# Substitutions in a minibinder against a Siphonobacter aminotransferase

Target, an aminotransferase from Siphonobacter (possibly one domain of it): MKTTYQIKSSNAGFEIYNEHEKLLTTFRYDGWFSSNGKAELPDKQLFLKPKNIWASKFDIFINEIDKGDIVFNWKGQIIIRIDYDGKEKIFLLKGRGLMNHHFILENEMGIVTLAFMPRFNWTSFRYEYQVEVEPNQESPLELLISCQFAINLYMTMTTAAAV

Starting binder: MDEKIKKLLEKFFKENKEFVEDFKKNHPEAYKEFMEKIKEYPSSQIVLLVVRLLRFAMRNGFDEKYIKAIMELIRKIKKLN

This is the structural model for those sequences.
């Protein structure tokens, strides 16, 4: 049985629920037109801040300590580097499907660890996601938040391109 | 900010005064943030800012003519890049 989450739009961010519909965390952007934001986790705070004004790199802060980053590189890849459990982990987040914006997260060995499966919410005019955790893979909230943040920004950039 | 992009934004505000007044009156904190971001952001980021304005307008039920006007603004900014 796979562990699952639901990620739903909120007023100024997104909410992550477990498979029993329990709210685990809320991520909030700093404003309506801002890329940076924060979340309150059990016993810690997460901040995502742009490293540069071109929005190609974002710092991940946990309890005010730099714990990683999110990079949108020139190949259109999303690279997430994050330190949890005292060890740096590197992931590649990929969009899949032409008409669907599925996303998969691969570790350094190219093994899929998470899958983000979209459902369009007509009220919020956004994709919402069911997240499936592959067997024996970790899904800390910091990683889930970082992935969803990157997906949301990717989708904003895709909208700009399509218009 | 690029002068061509500045002119496009000024034209948009002038041609869509009712939208701008509604935005300012009914969403004053969002309006303030948008106007601050326009002044702060480099030209390369303005298109994303206007995409966020498009989503804001859709979520708040603005008239379709303003949705179309914002989309056209995005297209015009993209042509300058």
């Amino acid at each position: 049985m796979k562990t699952t989450y639901q990620i739903k739009s909120s007023n100024a961010g997104f909410e992550i629920y477990n498979e029993h519909e329990k709210l685990l965390t809320t991520f909030r952007y700093d404003g309506w037109f801002s890329s940076n934001g924060k979340a309150e986790l059990p016993d810690k705070q997460l901040f995502l801040k742009p490293k540069n004004i071109w929005a190609s790199k974002f710092d991940i802060f946990i309890n005010e300590i730099d714990k990683g980053d999110i990079v949108f590189n020139w190949k259109g890849q999303i690279i997430i580097r994050i330190d949890y459990d005292g060890k740096e982990k590197i992931f590649l987040l990929k969009g899949r499907g032409l008409m669907n914006h599925h996303f998969i997260l691969e570790n350094e060995m190219g093994i899929v660890t998470l899958a983000f499966m979209p459902r369009f919410n007509w009220t919020s005019f956004r994709y919402e996601y069911q997240v499936e955790v592959e067997p024996n893979q970790e899904s800390p909230l910091e990683l889930l938040i970082s992935c969803q943040f990157a997906i949301n920004l990717y989708m904003t950039m895709t909208t700009a391109a399509a218009v | 900010m690029d002068e061509k992009i500045k002119k496009l934004l000024e034209k948009f505000f002038k041609e869509n005064k009712e939208f701008v007044e509604d935005f300012k009156k009914n969403h004053p904190e969002a309006y303030k943030e948008f106007m601050e971001k326009i002044k702060e952001y480099p030209s390369s980021q303005i298109v994303l800012l206007v995409v966020r304005l498009l989503r804001f307008a859709m979520r708040n039920g603005f008239d379709e003519k303003y949705i179309k006007a914002i989309m056209e603004l995005i297209r015009k900014i993209k042509k300058l890049n």

All structures and binding outcomes here are computed, not measured.

## E29M+Q45K

Q: Is E29M+Q45K expected to be affinity-enhancing or affinity-reducing?

A: Expected to be strongly reducing, with no reliable pose, so the starting design stays. Binder Glu29 (helix 3) rests against target Trp32, while binder Gln45 (helix 4) packs against target Trp54 and hydrogen-bonds to its backbone. Lysine, longer and charged, may fit there poorly, but the two effects cannot be separated.

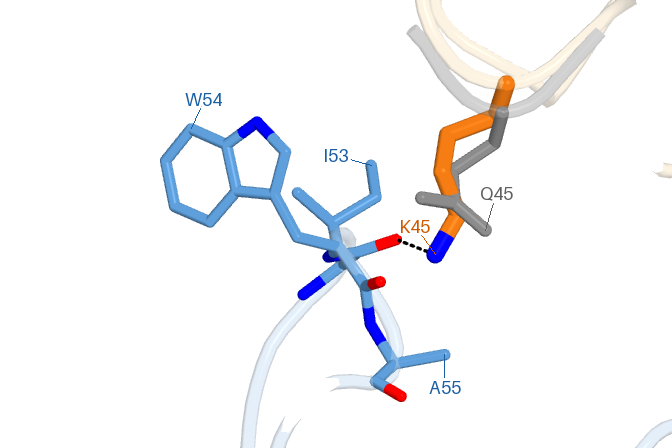
Q45K near target Ile53, Trp54 and Ala55, with the old side chain gray, the new one orange and target residues blue. Only one of the repeated predictions is pictured each time, with dashes for its possible hydrogen bonds; a bond that most other predictions lack is treated as absent in the text.

## A30R+E33L+R55H

Q: What is the expected affinity change for the A30R+E33L+R55H variant?

A: A large decrease, without a dependable pose. Binder Ala30 touches target Trp32, and binder Arg55 hydrogen-bonds to target Thr156. Binder Glu33 (helix 3) hydrogen-bonds to the backbone of target Trp32 and Phe33. A leucine side chain cannot do that, which may contribute.

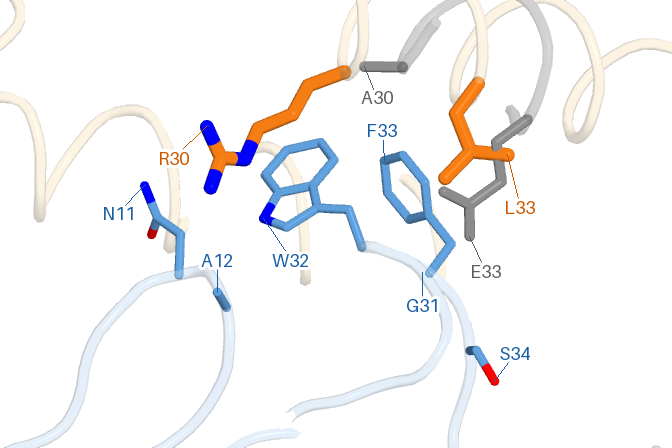
E33L and A30R beside target Gly31, Trp32, Phe33 and Ser34.

## E33L+Q45K+R59K

Q: What is E33L+Q45K+R59K predicted to do to binding?

A: It weakens binding sharply, and the pose is uncertain. The binder gives up both Glu33 and Gln45, which grip the backbone of separate target loops. Binder Arg59 (helix 4) lies near target Arg126, and lysine would not relieve that pairing of like charges.

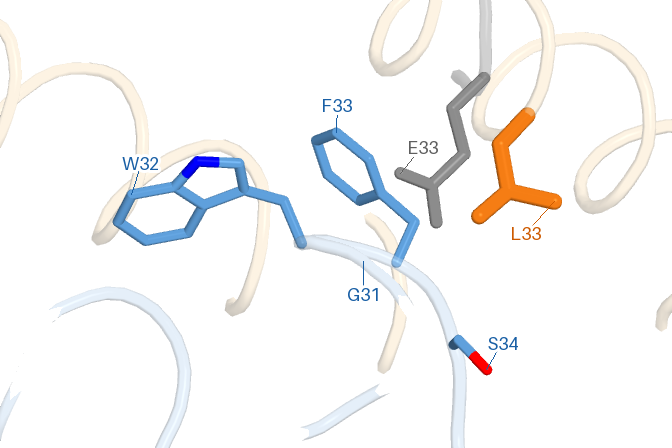
E33L beside target Gly31, Trp32, Phe33 and Ser34.

## K37P+Q45K+R75K

Q: Is the K37P+Q45K+R75K variant predicted to be a stronger binder?

A: No, far weaker, with no credible placement. Binder Lys37 lies against target Phe33, and proline could distort helix 3 there. Binder Arg75 (helix 5) contacts target Val163. Q45K again accompanies a loss, though never alone.

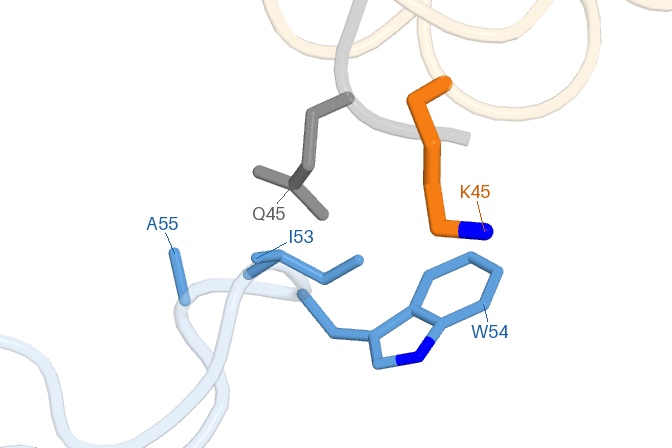
Q45K near target Ile53, Trp54 and Ala55.

## L48F+F56V+M71W

Q: Is L48F+F56V+M71W expected to be affinity-enhancing or affinity-reducing?

A: Expected to be heavily reducing, leaving the pose unresolved. In binder helix 4, Leu48 meets target Thr156 and Met157, and Phe56 meets target Trp32 and Phe33. Binder Met71 only grazes target Val163. Valine offers less surface than phenylalanine, and the new rings may crowd their neighbors.

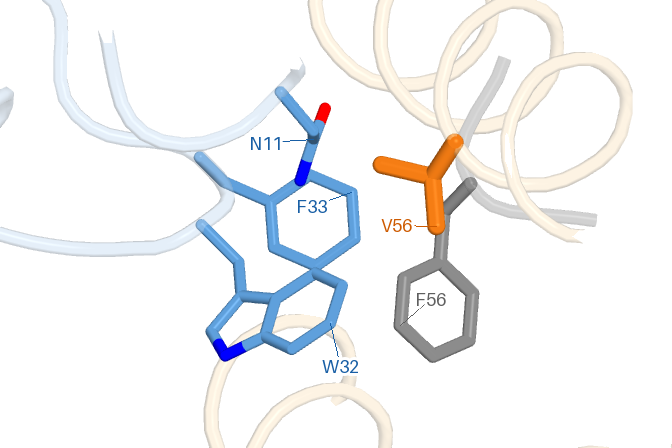
F56V near target Asn11, Trp32 and Phe33.

## F34L+R52Q+K78E

Q: What is the expected affinity change for the F34L+R52Q+K78E variant?

A: A steep decrease, with no trustworthy pose. Binder Phe34 and Arg52 press against target Phe33, and Arg52 hydrogen-bonds to target Ser35. Binder Lys78 (helix 5) hydrogen-bonds to the backbone of target Ala160, Ala161 and Val163. Lysine suits the carbonyls exposed at a helix end, whereas glutamate would probably be repelled.

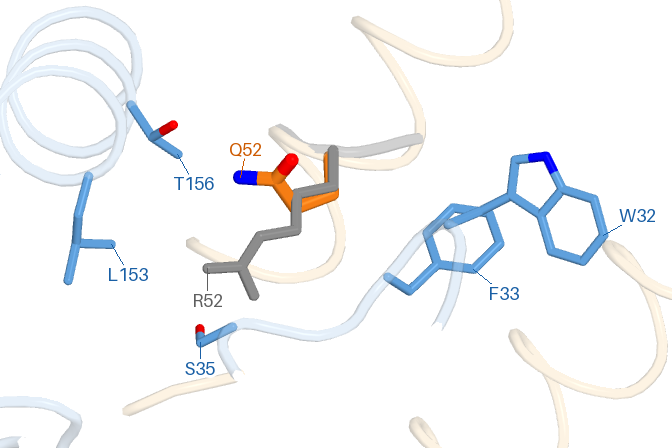
R52Q, overlaid on the earlier design's pose, near target Trp32, Phe33, Ser35 and Thr156.

## L53I+K78V

Q: What is L53I+K78V predicted to do to binding?

A: It weakens binding greatly, and no clear pose emerges. Binder Leu53 (helix 4) contacts target Phe33, and isoleucine's different branching may spoil that fit. Valine at binder position 78 cannot supply lysine's side-chain hydrogen bonds. Either could be responsible.

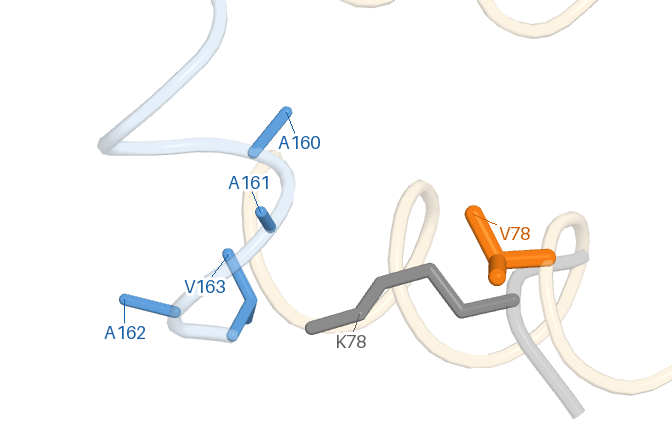
K78V beside target Ala160, Ala161, Ala162 and Val163.

## K37D+I74R

Q: Is the K37D+I74R variant predicted to be a stronger binder?

A: No, much weaker, and its placement is unreliable. Aspartate lacks the long carbon chain that binder Lys37 can lay against target Phe33. Arginine brings charge to the nonpolar contact between binder Ile74 (helix 5) and target Val163. Both plausibly cost hydrophobic packing.

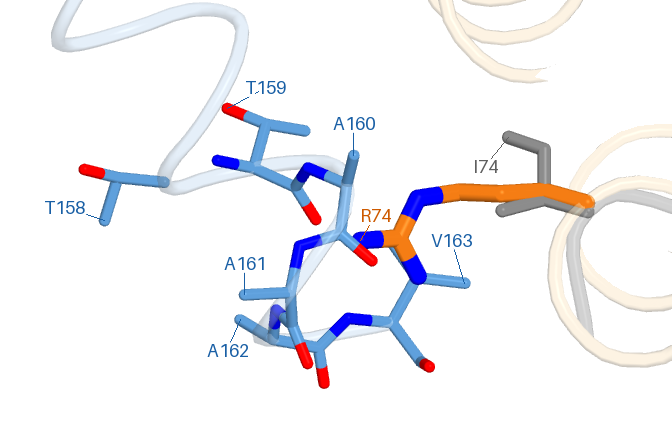
I74R, overlaid on the earlier design's pose, near target Thr159, Ala160 and Val163.

## F23Y+L53A

Q: Is F23Y+L53A expected to be affinity-enhancing or affinity-reducing?

A: Expected to be strongly reducing, with no settled pose. Binder Phe23 (helix 2) and Leu53 both contact target Phe33. An added hydroxyl and a shortened side chain may leave that ring less suitably enclosed.

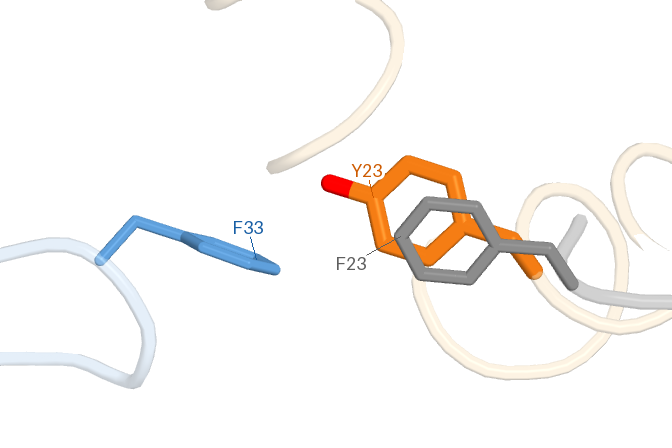
F23Y, overlaid on the earlier design's pose, beside target Phe33.

## L49T+M71K

Q: What is the expected affinity change for the L49T+M71K variant?

A: An increase, making this the best design so far. Binder Thr49 (helix 4) keeps leucine's contact with target Phe33. Binder Lys71 (helix 5) packs against target Val163, which methionine only brushed. That may help, though neither substitution is isolated. Binder Lys37 and Phe56 lose contact with target Phe33, so the contacts only partly explain the gain.

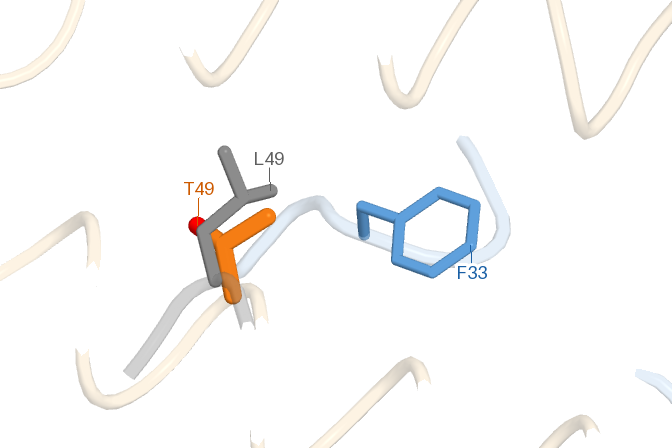
L49T beside target Phe33.

## F23W+F34I+Y41V

Q: What is F23W+F34I+Y41V, added to L49T+M71K, predicted to do to binding?

A: It weakens binding severely, leaving the pose in doubt. Binder Phe23 and Phe34 (helix 3) flank target Phe33, while binder Tyr41, in a loop, skims target Phe33 and Ser34. Enlarging one ring and removing the others probably reshapes the pocket around target Phe33.

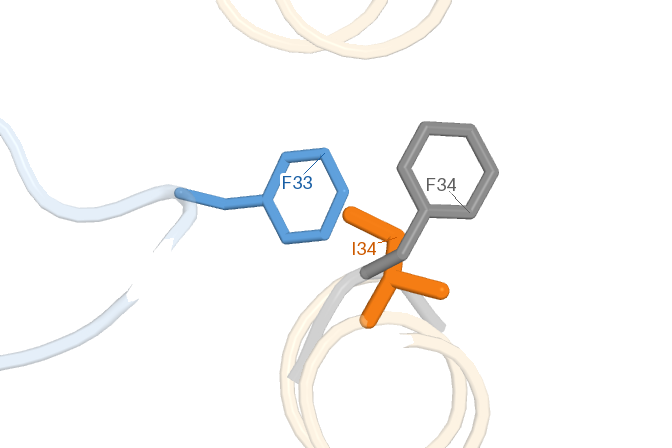
F34I beside target Phe33.

## E33H+R75E

Q: Is the E33H+R75E variant predicted to be a stronger binder?

A: No, far weaker than the best design so far, with no dependable pose. Histidine, like leucine, lacks the carboxylate of binder Glu33, well suited to accepting hydrogen bonds from the target's loop backbone. R75E also reverses a charge beside target Val163, so the cause remains ambiguous.

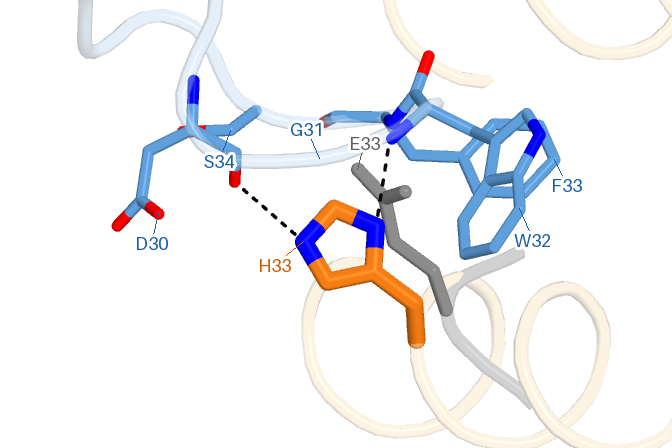
E33H near target Gly31, Trp32, Phe33 and Ser34.

## E29Q+Y41E+S44L

Q: Is E29Q+Y41E+S44L expected to be affinity-enhancing or affinity-reducing?

A: Expected to be neither, so L49T+M71K remains the best design so far. Binder Gln29 loses glutamate's contact with target Trp32, and binder Glu41 makes no lasting target contact. Binder Leu44 (helix 4), like serine, only grazes target Trp54, while binder Lys37 regains target Phe33. The substituted positions appear peripheral.

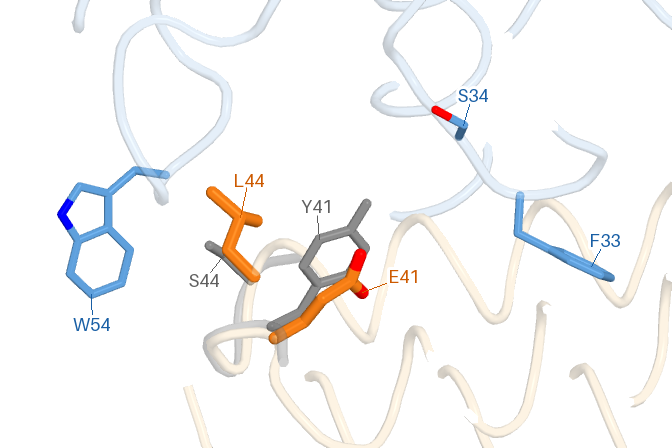
S44L and Y41E near target Phe33, Ser34 and Trp54.

## E40F+L53T

Q: What is the expected affinity change for the E40F+L53T variant?

A: A large decrease, with no convincing pose. Binder Glu40 (helix 3) has no persistent target contact, so suspicion falls on placing a smaller, polar threonine against target Phe33. Isoleucine and alanine at binder position 53 also accompany losses, suggesting that leucine's shape matters.

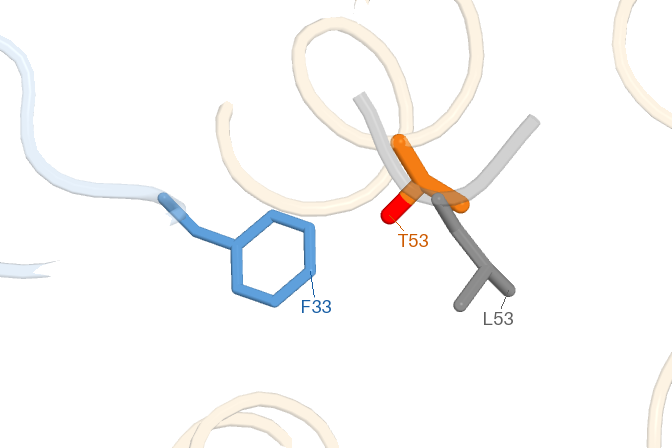
L53T beside target Phe33.

## A30L+R52V+K78E

Q: What is A30L+R52V+K78E predicted to do to binding?

A: It weakens binding drastically, and the placement is uncertain. Leucine adds bulk where binder Ala30 meets target Trp32. Valine lacks the reach of binder Arg52 and cannot replace its hydrogen bond to target Ser35. K78E again removes a donor for the target's terminal backbone, so the losses cannot be apportioned.

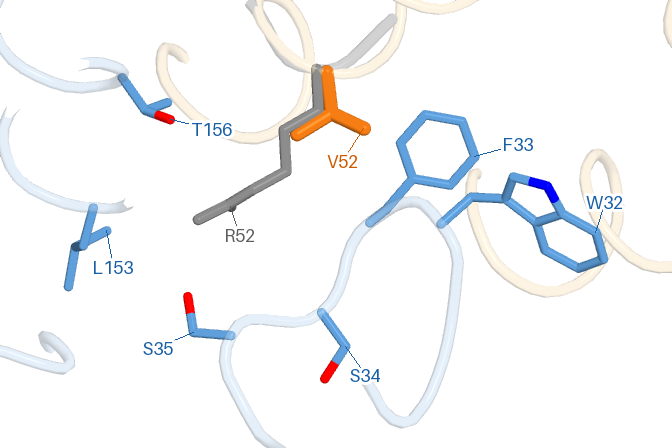
R52V, overlaid on the earlier design's pose, near target Trp32, Phe33, Ser35 and Thr156.

## A30W+R55E+N60Y

Q: Is the A30W+R55E+N60Y variant predicted to be a stronger binder?

A: Yes, stronger, and it becomes the best design so far, retaining L49T+M71K. Binder Trp30 (helix 3) spans target Trp32 and Phe33, where alanine reached only Trp32. A flat ring may suit this aromatic pair better than arginine or leucine.

In binder helix 4, Arg55 by now only brushes target Phe125, whereas Glu55 hydrogen-bonds to target Thr156. Binder Tyr60 hydrogen-bonds to target Asn11, where asparagine had no steady contact.

Elsewhere, binder Glu33 and Arg52 gain hydrogen bonds to target Ser34 and Trp32, respectively, and binder Lys37 returns to target Phe33. Binder Glu29 and Glu33 stop packing against target Trp32, and binder Thr49 leaves target Phe33. No single substitution can be credited.

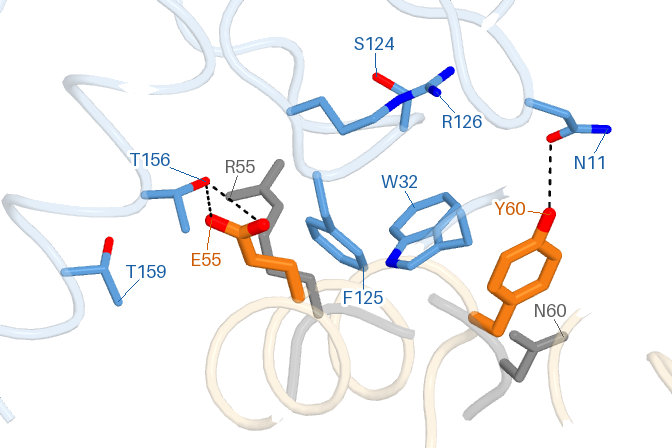
R55E and N60Y near target Asn11, Phe125, Arg126 and Thr156.

## W30A+Y60N+K71M

Q: Is W30A+Y60N+K71M expected to be affinity-enhancing or affinity-reducing?

A: Expected to be reducing, so these reversions are not kept. Binder Ala30 contacts target Trp32 but not Phe33, binder Asn60 loses the bond to target Asn11, and binder Met71 still packs against target Val163. Binder Glu33's bond to target Ser34 also goes, and packing around target Trp32 and Phe33 largely reverts. Since binder Thr49 and Glu55 remain, at least one of Trp30, Tyr60 and Lys71 evidently helps.

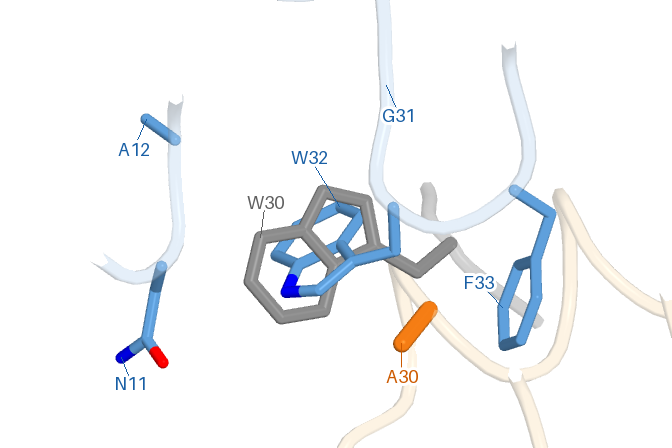
W30A near target Gly31, Trp32 and Phe33.

## The resulting design

The best design overall carries A30W+L49T+R55E+N60Y+M71K. It is predicted to bind far better than the start, with a confidently modelled interface.

Final binder: MDEKIKKLLEKFFKENKEFVEDFKKNHPEWYKEFMEKIKEYPSSQIVLTVVRLLEFAMRYGFDEKYIKAIKELIRKIKKLN

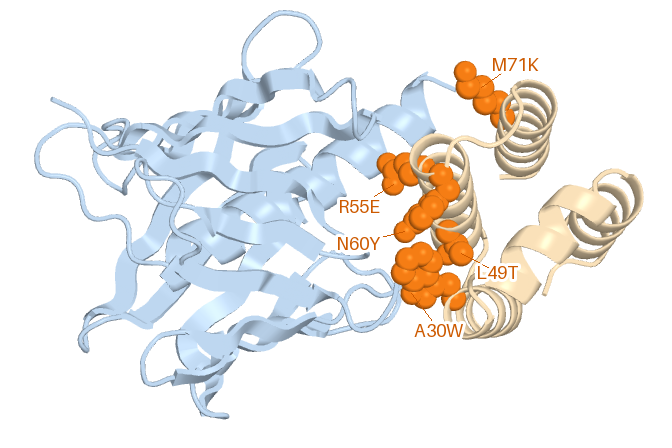
The whole final complex, with the target pale blue, the binder pale orange and side chains differing from the start as orange spheres.

## What this target wants from a binder

The predictions favor enclosing target Trp32 and Phe33 with aromatic and hydrophobic side chains: binder Phe23, Trp30, Phe34, Leu53 and Phe56, supported by the long chains of Lys37 and Arg52. Binder Leu48, Val51 and Ile74 provide nonpolar packing along the target's terminal stretch from Thr156 to Val163, joined by Lys71 and Arg75.

They also favor polar side chains that reach exposed target backbone: binder Glu33 and Arg52 at the Trp32 loop, Gln45 at Trp54, and Lys78 at the chain's end. Binder Glu55 and Tyr60 add hydrogen bonds to target Thr156 and Asn11. Binder positions 29, 41 and 44 appear more forgiving.

The predictions argue against removing those backbone bonds, replacing binder Phe23, Phe34 or Leu53, charging position 74, or putting proline in helix 3. Because every variant combines substitutions, each single-position preference remains an inference.